The target is a Rieske iron-sulfur domain protein from Clostridiales Family XVII, Incertae Sedis. Rieske domains carry a 2Fe-2S cluster and typically serve in electron transfer.

Target sequence: MTTSAPWIRACRVDDIDPAIPYFVEINNQPLALYRVGDDVFATDDTCSHQEASLSEGSYAGYIVTCPRHGGQFDIRTGQAVKMPAVSPITVFPVKVVDGDVYVAVDKSGPLD

The binder is an antibody Fv made of heavy chain (HC) and light chain (LC) variable domains. Numbering runs sequentially along each chain, and residues without an HC or LC label belong to the target.

Starting design: VH: EVTLKESGPALVKPTQTLTLTCTFSGFSLTKPQMGVGWIRQPPGKALEWLANIMVNDDKDYNPSLKNRLTISKDTSKNQVVLTMTNMDPVDTATYYCARKIHSILDVWGQGTMVTVSS VL: DIQMTQSPSSLSASVGDRVTITCLASEDIIPALAWYQQKPGKAPKLLIYAASYLKSGVPSRFSGSGSGTDYTLTISSLQPEDFATYYCQQHVLLPWTFGGGTKVEIK

Predicted starting complex, target first:
Amino acid sequence: MTTSAPWIRACRVDDIDPAIPYFVEINNQPLALYRVGDDVFATDDTCSHQEASLSEGSYAGYIVTCPRHGGQFDIRTGQAVKMPAVSPITVFPVKVVDGDVYVAVDKSGPLD
Amino acid sequence: EVTLKESGPALVKPTQTLTLTCTFSGFSLTKPQMGVGWIRQPPGKALEWLANIMVNDDKDYNPSLKNRLTISKDTSKNQVVLTMTNMDPVDTATYYCARKIHSILDVWGQGTMVTVSS
Amino acid sequence: DIQMTQSPSSLSASVGDRVTITCLASEDIIPALAWYQQKPGKAPKLLIYAASYLKSGVPSRFSGSGSGTDYTLTISSLQPEDFATYYCQQHVLLPWTFGGGTKVEIK
């Protein structure tokens, strides 16, 4: 379970703006990173209802807003919480070690 | 130091097409979150956002100017070009380009005044 | 589209005064609000984004606050170089929209 994907260093915690998601691409997966207090979260950067970039939007607390349609997601669970968003987005495991943010991205999917 | 400079005609006749070029230095359109936006300001009036272009060539246009705007970039020249068709005297304004980092327009050019009249 | 309403449209104040400018959004902008300063004949300069985050290099006498639909720019002690027009802008939803501006005059 905990060893299926390598941890990849994404950024410094301090690189993540408290209101603007941080974009990073890991293993060809575009991700958006968020900071709420000392906690860091990671989601797919692509909004599930349209191919908009969430890192081009903004977030407050645990809610990120899609910049093109105003749909919202909870960054902890990926759940859609405001129309027109209806389908969830993927969330990814994150850890912080000495101010460095690591993300585990498993692109093996159902064929692994 | 990041700078942007707008260039184009100072005077345009009604119905003509306006072409503006934004030439920038101190950054390149290489990181995915970077882009360039265009904003205009009619004399004595509020700012109006026009368009954005991103590194990946994603584009957004103000829907109030639907089908009049085209934005493009030449990464090798550090240039972004805005084209606006069917100009009208109400389009008289100072036109700005600005560096876009995510949703933030953090550095603006000095602007270029475009007057539309016969 | 999200409408931004600024007040007052103009004000006059003395050096050293505390100045407050208000921006109202027609819907919740989850404090994705920017403030700009524009001096005559110059481009806008970003002061604040996300309602309260001061851009690097901006003097600490500038501050922003607010949430939901109600936002405020405060200049704690007005300086002669603060003569300018100030604009708010929401940066949560395209098309991005600006307030009508507040002209601050120094007496």

The binding site spans loops, strands and a short helical segment. It includes a largely hydrophobic stretch from P18 to F23, the acidic residues D17 and E56, a strand surface around A60 and T65, and a loop carrying P67, R68 and H69.

In the starting design, HC P32 and HC Q33 rest against F23, while HC K100 and HC D60 form salt bridges with E56 and R68, respectively. The light chain reaches from D17, which hydrogen-bonds to LC Y49, to P67, which shares a backbone hydrogen bond with LC L94. All structures and effects described here come from comparing computed predictions, and none is measured.

## Design 1: LC H91Q

What LC H91Q is predicted to do to binding is weaken it greatly. LC H91, in CDR-L3, only grazes I20, yet with glutamine in its place the binder cannot be reliably positioned on the target. So slight a contact does not explain so large a loss, although the ring may help shape the neighboring loops. The starting sequence remains the working design.

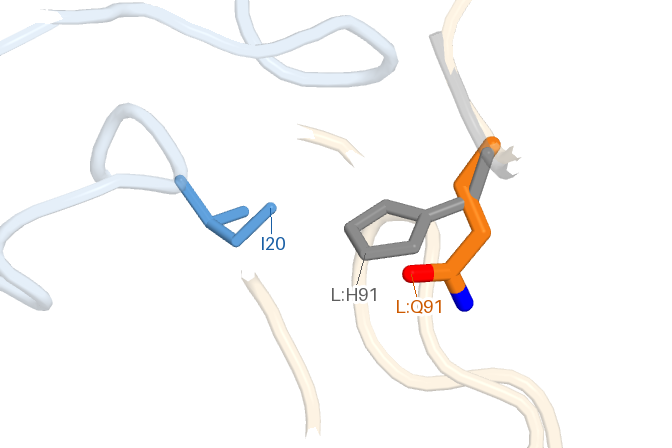
LC H91Q is shown near I20, with the old side chain in gray, the new one in orange and target residues in blue. Each close-up shows one of several predicted models, with close polar atoms joined by dashes; the text follows the consensus of the predictions, so the two can differ.

## Design 2: LC H91G

In the case of LC H91G, predicted binding suffers severely. Glycine removes the side chain altogether, and again no dependable binding arrangement emerges. Since neither a flexible polar side chain nor an empty space substitutes for histidine, a structural role for the ring is plausible. LC H91 stays.

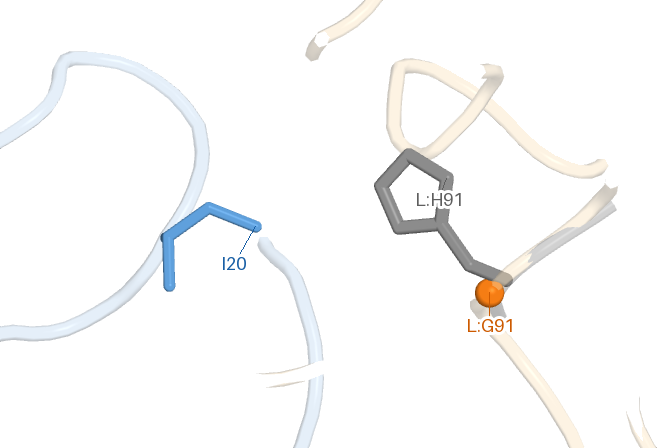
LC H91G is shown beside target residue I20.

## Design 3: HC P32L

With HC P32L installed, the antibody is expected to prove a roughly equivalent binder. Proline at this CDR-H1 position lies against F23, and leucine does the same. The aromatic ring appears to accept either nonpolar partner, and the working design keeps its proline.

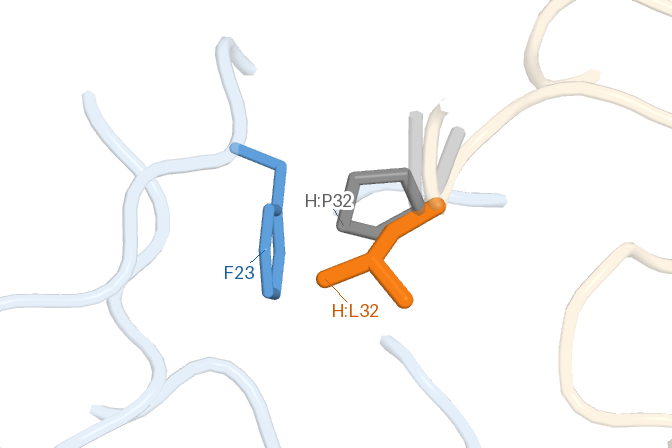
HC P32L is shown with target residue F23.

## Design 4: LC I30N

For the LC I30N variant, predicted affinity relative to the working design rises sharply. Isoleucine in CDR-L1 sits against A60 and T65, whereas asparagine only brushes A60, and the adjacent LC P31 gains contact with Y59. A polar, less bulky residue may let the loop settle more comfortably on these strands, even though it makes less direct contact itself. LC I30N is carried forward.

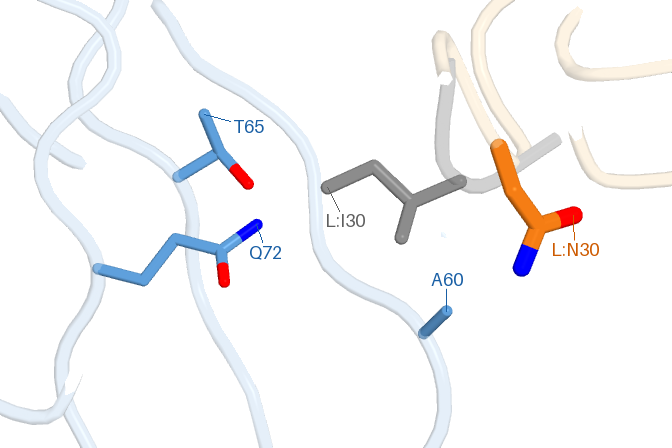
LC I30N is shown with target residues A60, T65 and Q72.

## Design 5: HC S103G

In terms of modelled binding, the HC S103G variant is impaired. Serine in CDR-H3 lightly contacts I20, E56 and G57, and glycine retains only the touch on E56. A new hydrogen bond from HC Q33 to S53 does not make up the difference. Glycine may leave a small gap or make the loop too flexible, and the serine is retained.

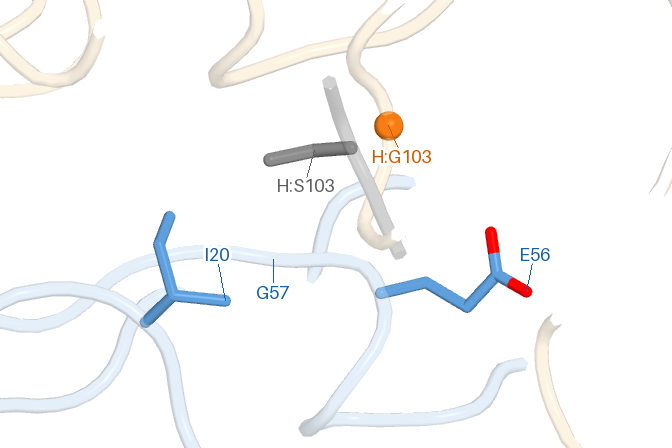
HC S103G is shown among target residues I20, E56 and G57.

## Design 6: LC N30L

The computed effect of LC N30L on binding is to weaken it greatly. Asparagine skims A60, while leucine reaches A60, T65 and Q72 without fitting closely against any of them. Meanwhile, LC P31 loses its packing against Y59 and A60. Both isoleucine and leucine fare much worse than asparagine, suggesting that a bulky hydrophobic side chain here interferes with the seating of CDR-L1. LC N30 stays.

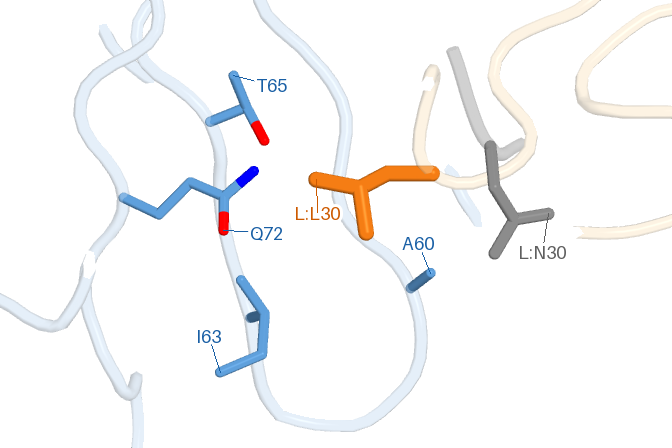
LC N30L is shown with target residues A60, I63, T65 and Q72.

## Design 7: HC H102A

As for HC H102A, predicted binding improves. In the working design this CDR-H3 histidine presses against I20, whereas alanine makes only glancing contact with I20, S55 and E56. The gain appears in another loop, where HC Q33 now hydrogen-bonds to the backbone of P21, F23 and S55. Removing the ring probably gives the glutamine room to reach those groups, so trimming one side chain may improve the fit of another. HC H102A joins the working design.

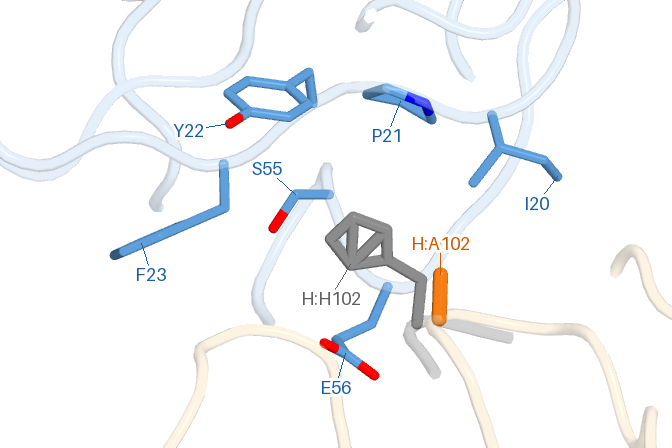
HC H102A is shown with target residues I20, P21, Y22, F23, S55 and E56.

## Design 8: HC K100D

With HC K100D in place, the antibody is predicted to be an inferior binder. The CDR-H3 lysine forms a salt bridge with E56, but the shorter, negatively charged aspartate finds no lasting partner. HC D58 also ends up near the like charge of E56, and LC P31 loses contact with Y59. New packing of LC Y53 against A19 and LC L94 against R68 does not compensate. The likely cause is the loss of a countercharge for E56, and HC K100 is kept.

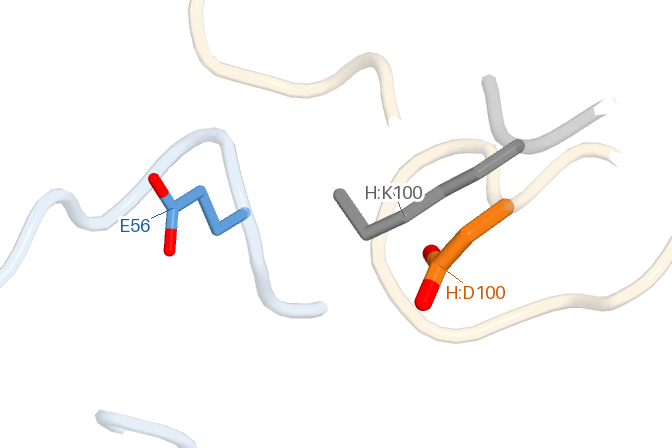
HC K100D is shown with target residue E56.

## Design 9: HC P32G

For the HC P32G variant, computed affinity falls below that of the working design. Close packing against F23 dwindles to a faint contact. HC M54 gains contact with E56, but the acidic HC D58 and HC D60 also lie near that glutamate. Given that leucine is tolerated and glycine is not, the position seems to need a nonpolar side chain to cover F23. Proline remains.

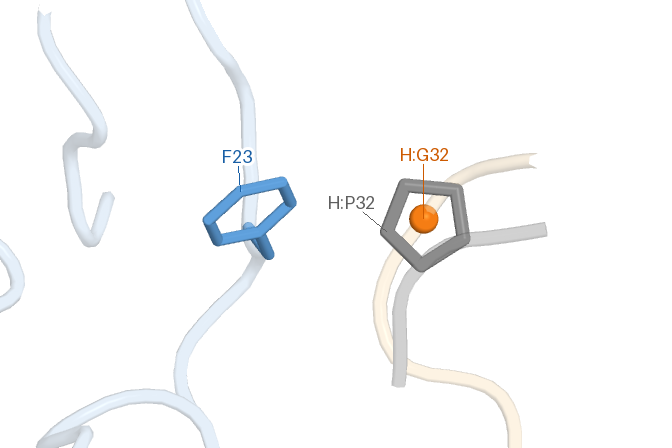
HC P32G is shown beside target residue F23.

## Design 10: HC S103L + LC Y53L

In predicted binding, the HC S103L + LC Y53L variant is badly impaired. HC L103 lies against G57 where serine made only light contacts, and LC L53 in CDR-L2 preserves the tyrosine's contact with P18. Elsewhere, the salt bridge from HC K100 to E56, the packing of LC P31 against Y59 and the backbone hydrogen bond from LC L94 to P67 all disappear. Extra bulk in CDR-H3 could be wedging the surfaces apart, but the effects of the two mutations cannot be separated. Neither is kept.

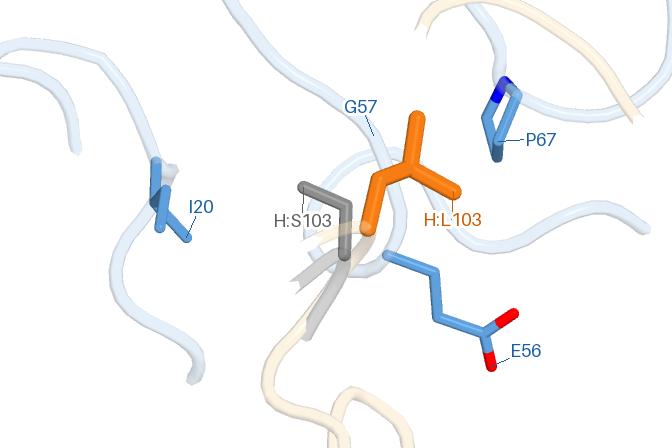
HC S103L is shown with target residues I20, E56, G57 and P67.

## Design 11: HC Q33G + LC V92N

What HC Q33G + LC V92N does to modelled binding is weaken it. Glycine gives up the glutamine's hydrogen bonds to the target backbone and its packing against Y22 and F23. In CDR-L3, the valine's snug contact with T65 becomes a loose approach of asparagine to T65, C66 and P67.

HC M54 gains contact with E56, but HC K100 loses its salt bridge, HC D58 and HC D60 come near E56, and LC P31 parts from Y59. Either mutation could account for the decline, and the working design is unchanged.

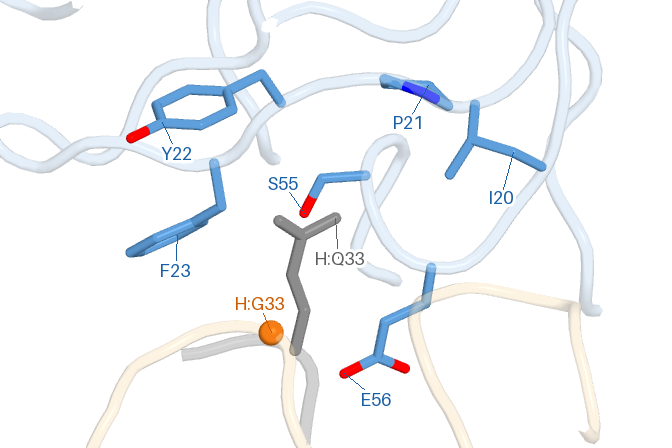
HC Q33G is shown with target residues I20, P21, Y22, F23, S55 and E56.

## Design 12: HC V55W + LC P31A

On the matter of HC V55W + LC P31A, binding is predicted to improve. The CDR-H2 valine has no consistent contact with the target, whereas the much larger tryptophan reaches F23. In CDR-L1, alanine trades the proline's packing against Y59 and A60 for a light touch on A60. In addition, HC M54 meets E56, the HC K59 backbone hydrogen-bonds to R68, and HC S103 hydrogen-bonds to the G57 backbone.

Aromatic packing against F23 is an attractive explanation, but neither mutation is tested alone, so the credit belongs to the pair. Both enter the working design.

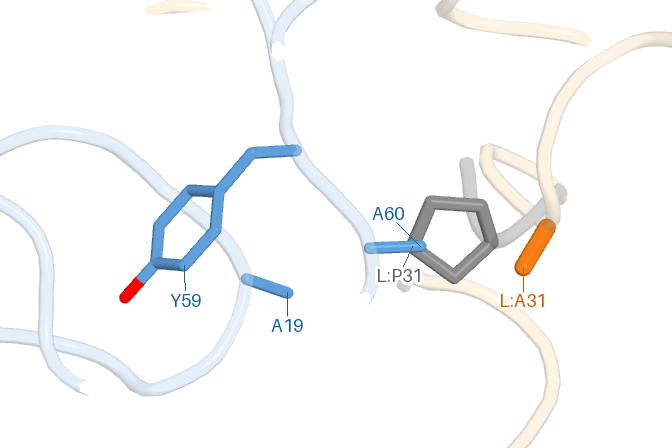
LC P31A is shown with target residues A19, Y59 and A60.

## Design 13: HC Q33L + HC D60W

With HC Q33L + HC D60W installed, the antibody is expected to prove a poorer binder. Leucine lies against F23 and S55 but lacks the amide that hydrogen-bonds to the target backbone. In CDR-H2, tryptophan replaces the salt bridge to R68 with packing, and HC K59 loses its hydrogen bond to that arginine. Both mutations exchange polar interactions for nonpolar contact, so this design alone cannot assign the cost. Neither is carried forward.

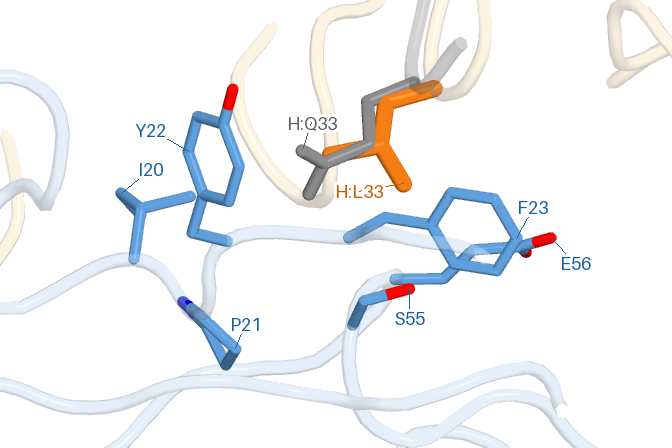
HC Q33L is shown among target residues I20, P21, Y22, F23, S55 and E56.

## Design 14: HC D58I

For the HC D58I variant, predicted affinity stays about level with the working design. This CDR-H2 aspartate forms a salt bridge with R68, while isoleucine scarcely reaches the arginine. The bridge appears dispensable, perhaps because a charge pair often gains little over the same groups solvated by water. The working design keeps HC D58.

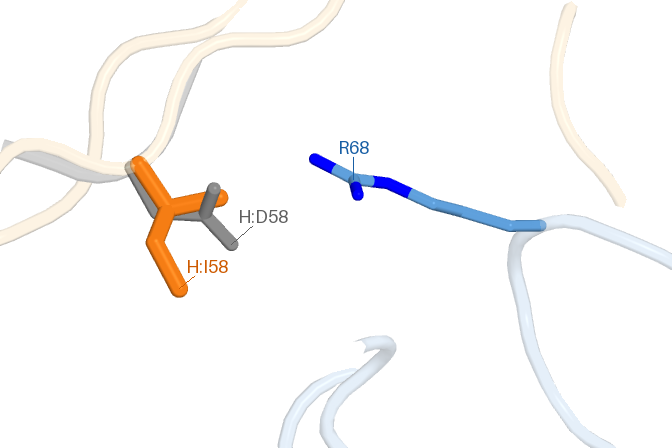
HC D58I is shown with target residue R68.

## Design 15: HC D58N + HC D60F

In computed binding, the HC D58N + HC D60F variant is essentially unchanged. The salt bridges to R68 vanish, as does the backbone hydrogen bond from HC K59. HC N58 makes no stable contact, but HC F60 rests against the arginine, and an aromatic ring beside a positive charge may offset the losses. This tolerance hints that HC Q33L is the costlier mutation in design 13, although tryptophan need not behave like phenylalanine. Neither mutation is adopted.

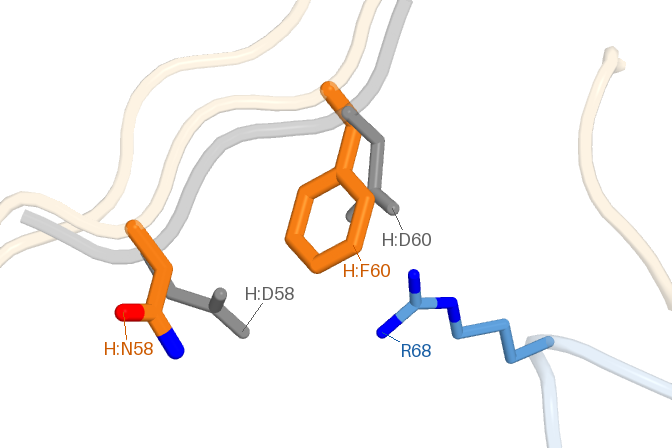
HC D58N + HC D60F is shown with target residue R68.

## The resulting interface

The best design overall is design 12, which differs from the start by HC V55W + HC H102A + LC I30N + LC P31A. It is predicted to bind far better than the starting design, and its interface is modelled with confidence.

Final design: VH: EVTLKESGPALVKPTQTLTLTCTFSGFSLTKPQMGVGWIRQPPGKALEWLANIMWNDDKDYNPSLKNRLTISKDTSKNQVVLTMTNMDPVDTATYYCARKIASILDVWGQGTMVTVSS VL: DIQMTQSPSSLSASVGDRVTITCLASEDINAALAWYQQKPGKAPKLLIYAASYLKSGVPSRFSGSGSGTDYTLTISSLQPEDFATYYCQQHVLLPWTFGGGTKVEIK

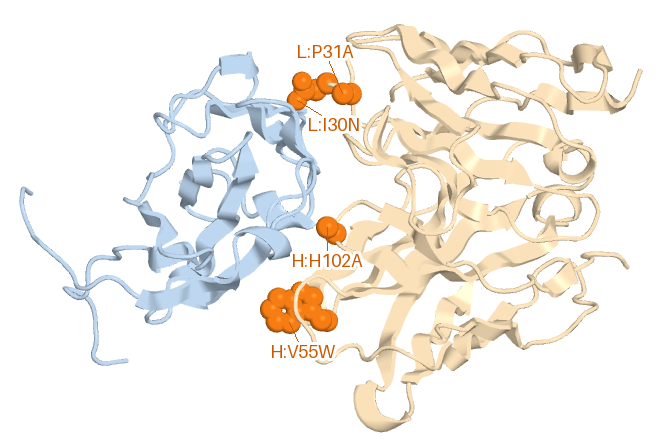
The whole final complex is shown with the target in pale blue, the binder in pale orange and the side chains that differ from the start as orange spheres.

Around F23, the predictions favor nonpolar cover combined with hydrogen bonds to the target backbone. Proline or leucine serves at HC 32, and tryptophan at HC 55 is favored when introduced with alanine at LC 31. Glutamine at HC 33 bonds to the backbone of P21, F23 and S55, apparently helped by a small residue at HC 102. Near E56 and G57, the preferred residues are a positively charged lysine at HC 100 and a small, polar serine at HC 103. R68 is more accommodating, accepting either aspartates at HC 58 and HC 60 or an asparagine and phenylalanine pair.

On the light chain, the predictions strongly favor histidine at LC 91 and asparagine at LC 30, which hydrogen-bonds to the I63 backbone in the final model. Other contacts are present but not individually tested: LC Y49 and HC I104 cover I20, LC Y53 meets P18 and A19, and LC V92, LC L93 and LC L94 follow the stretch from T65 to H69.

The changes to avoid, by these predictions, are bulky aliphatic residues at LC 30, loss of the histidine at LC 91, a negative charge at HC 100, and glycine at HC 32 or HC 103. Replacing HC Q33 or enlarging HC S103 also looks unfavorable, though that evidence comes only from paired mutations.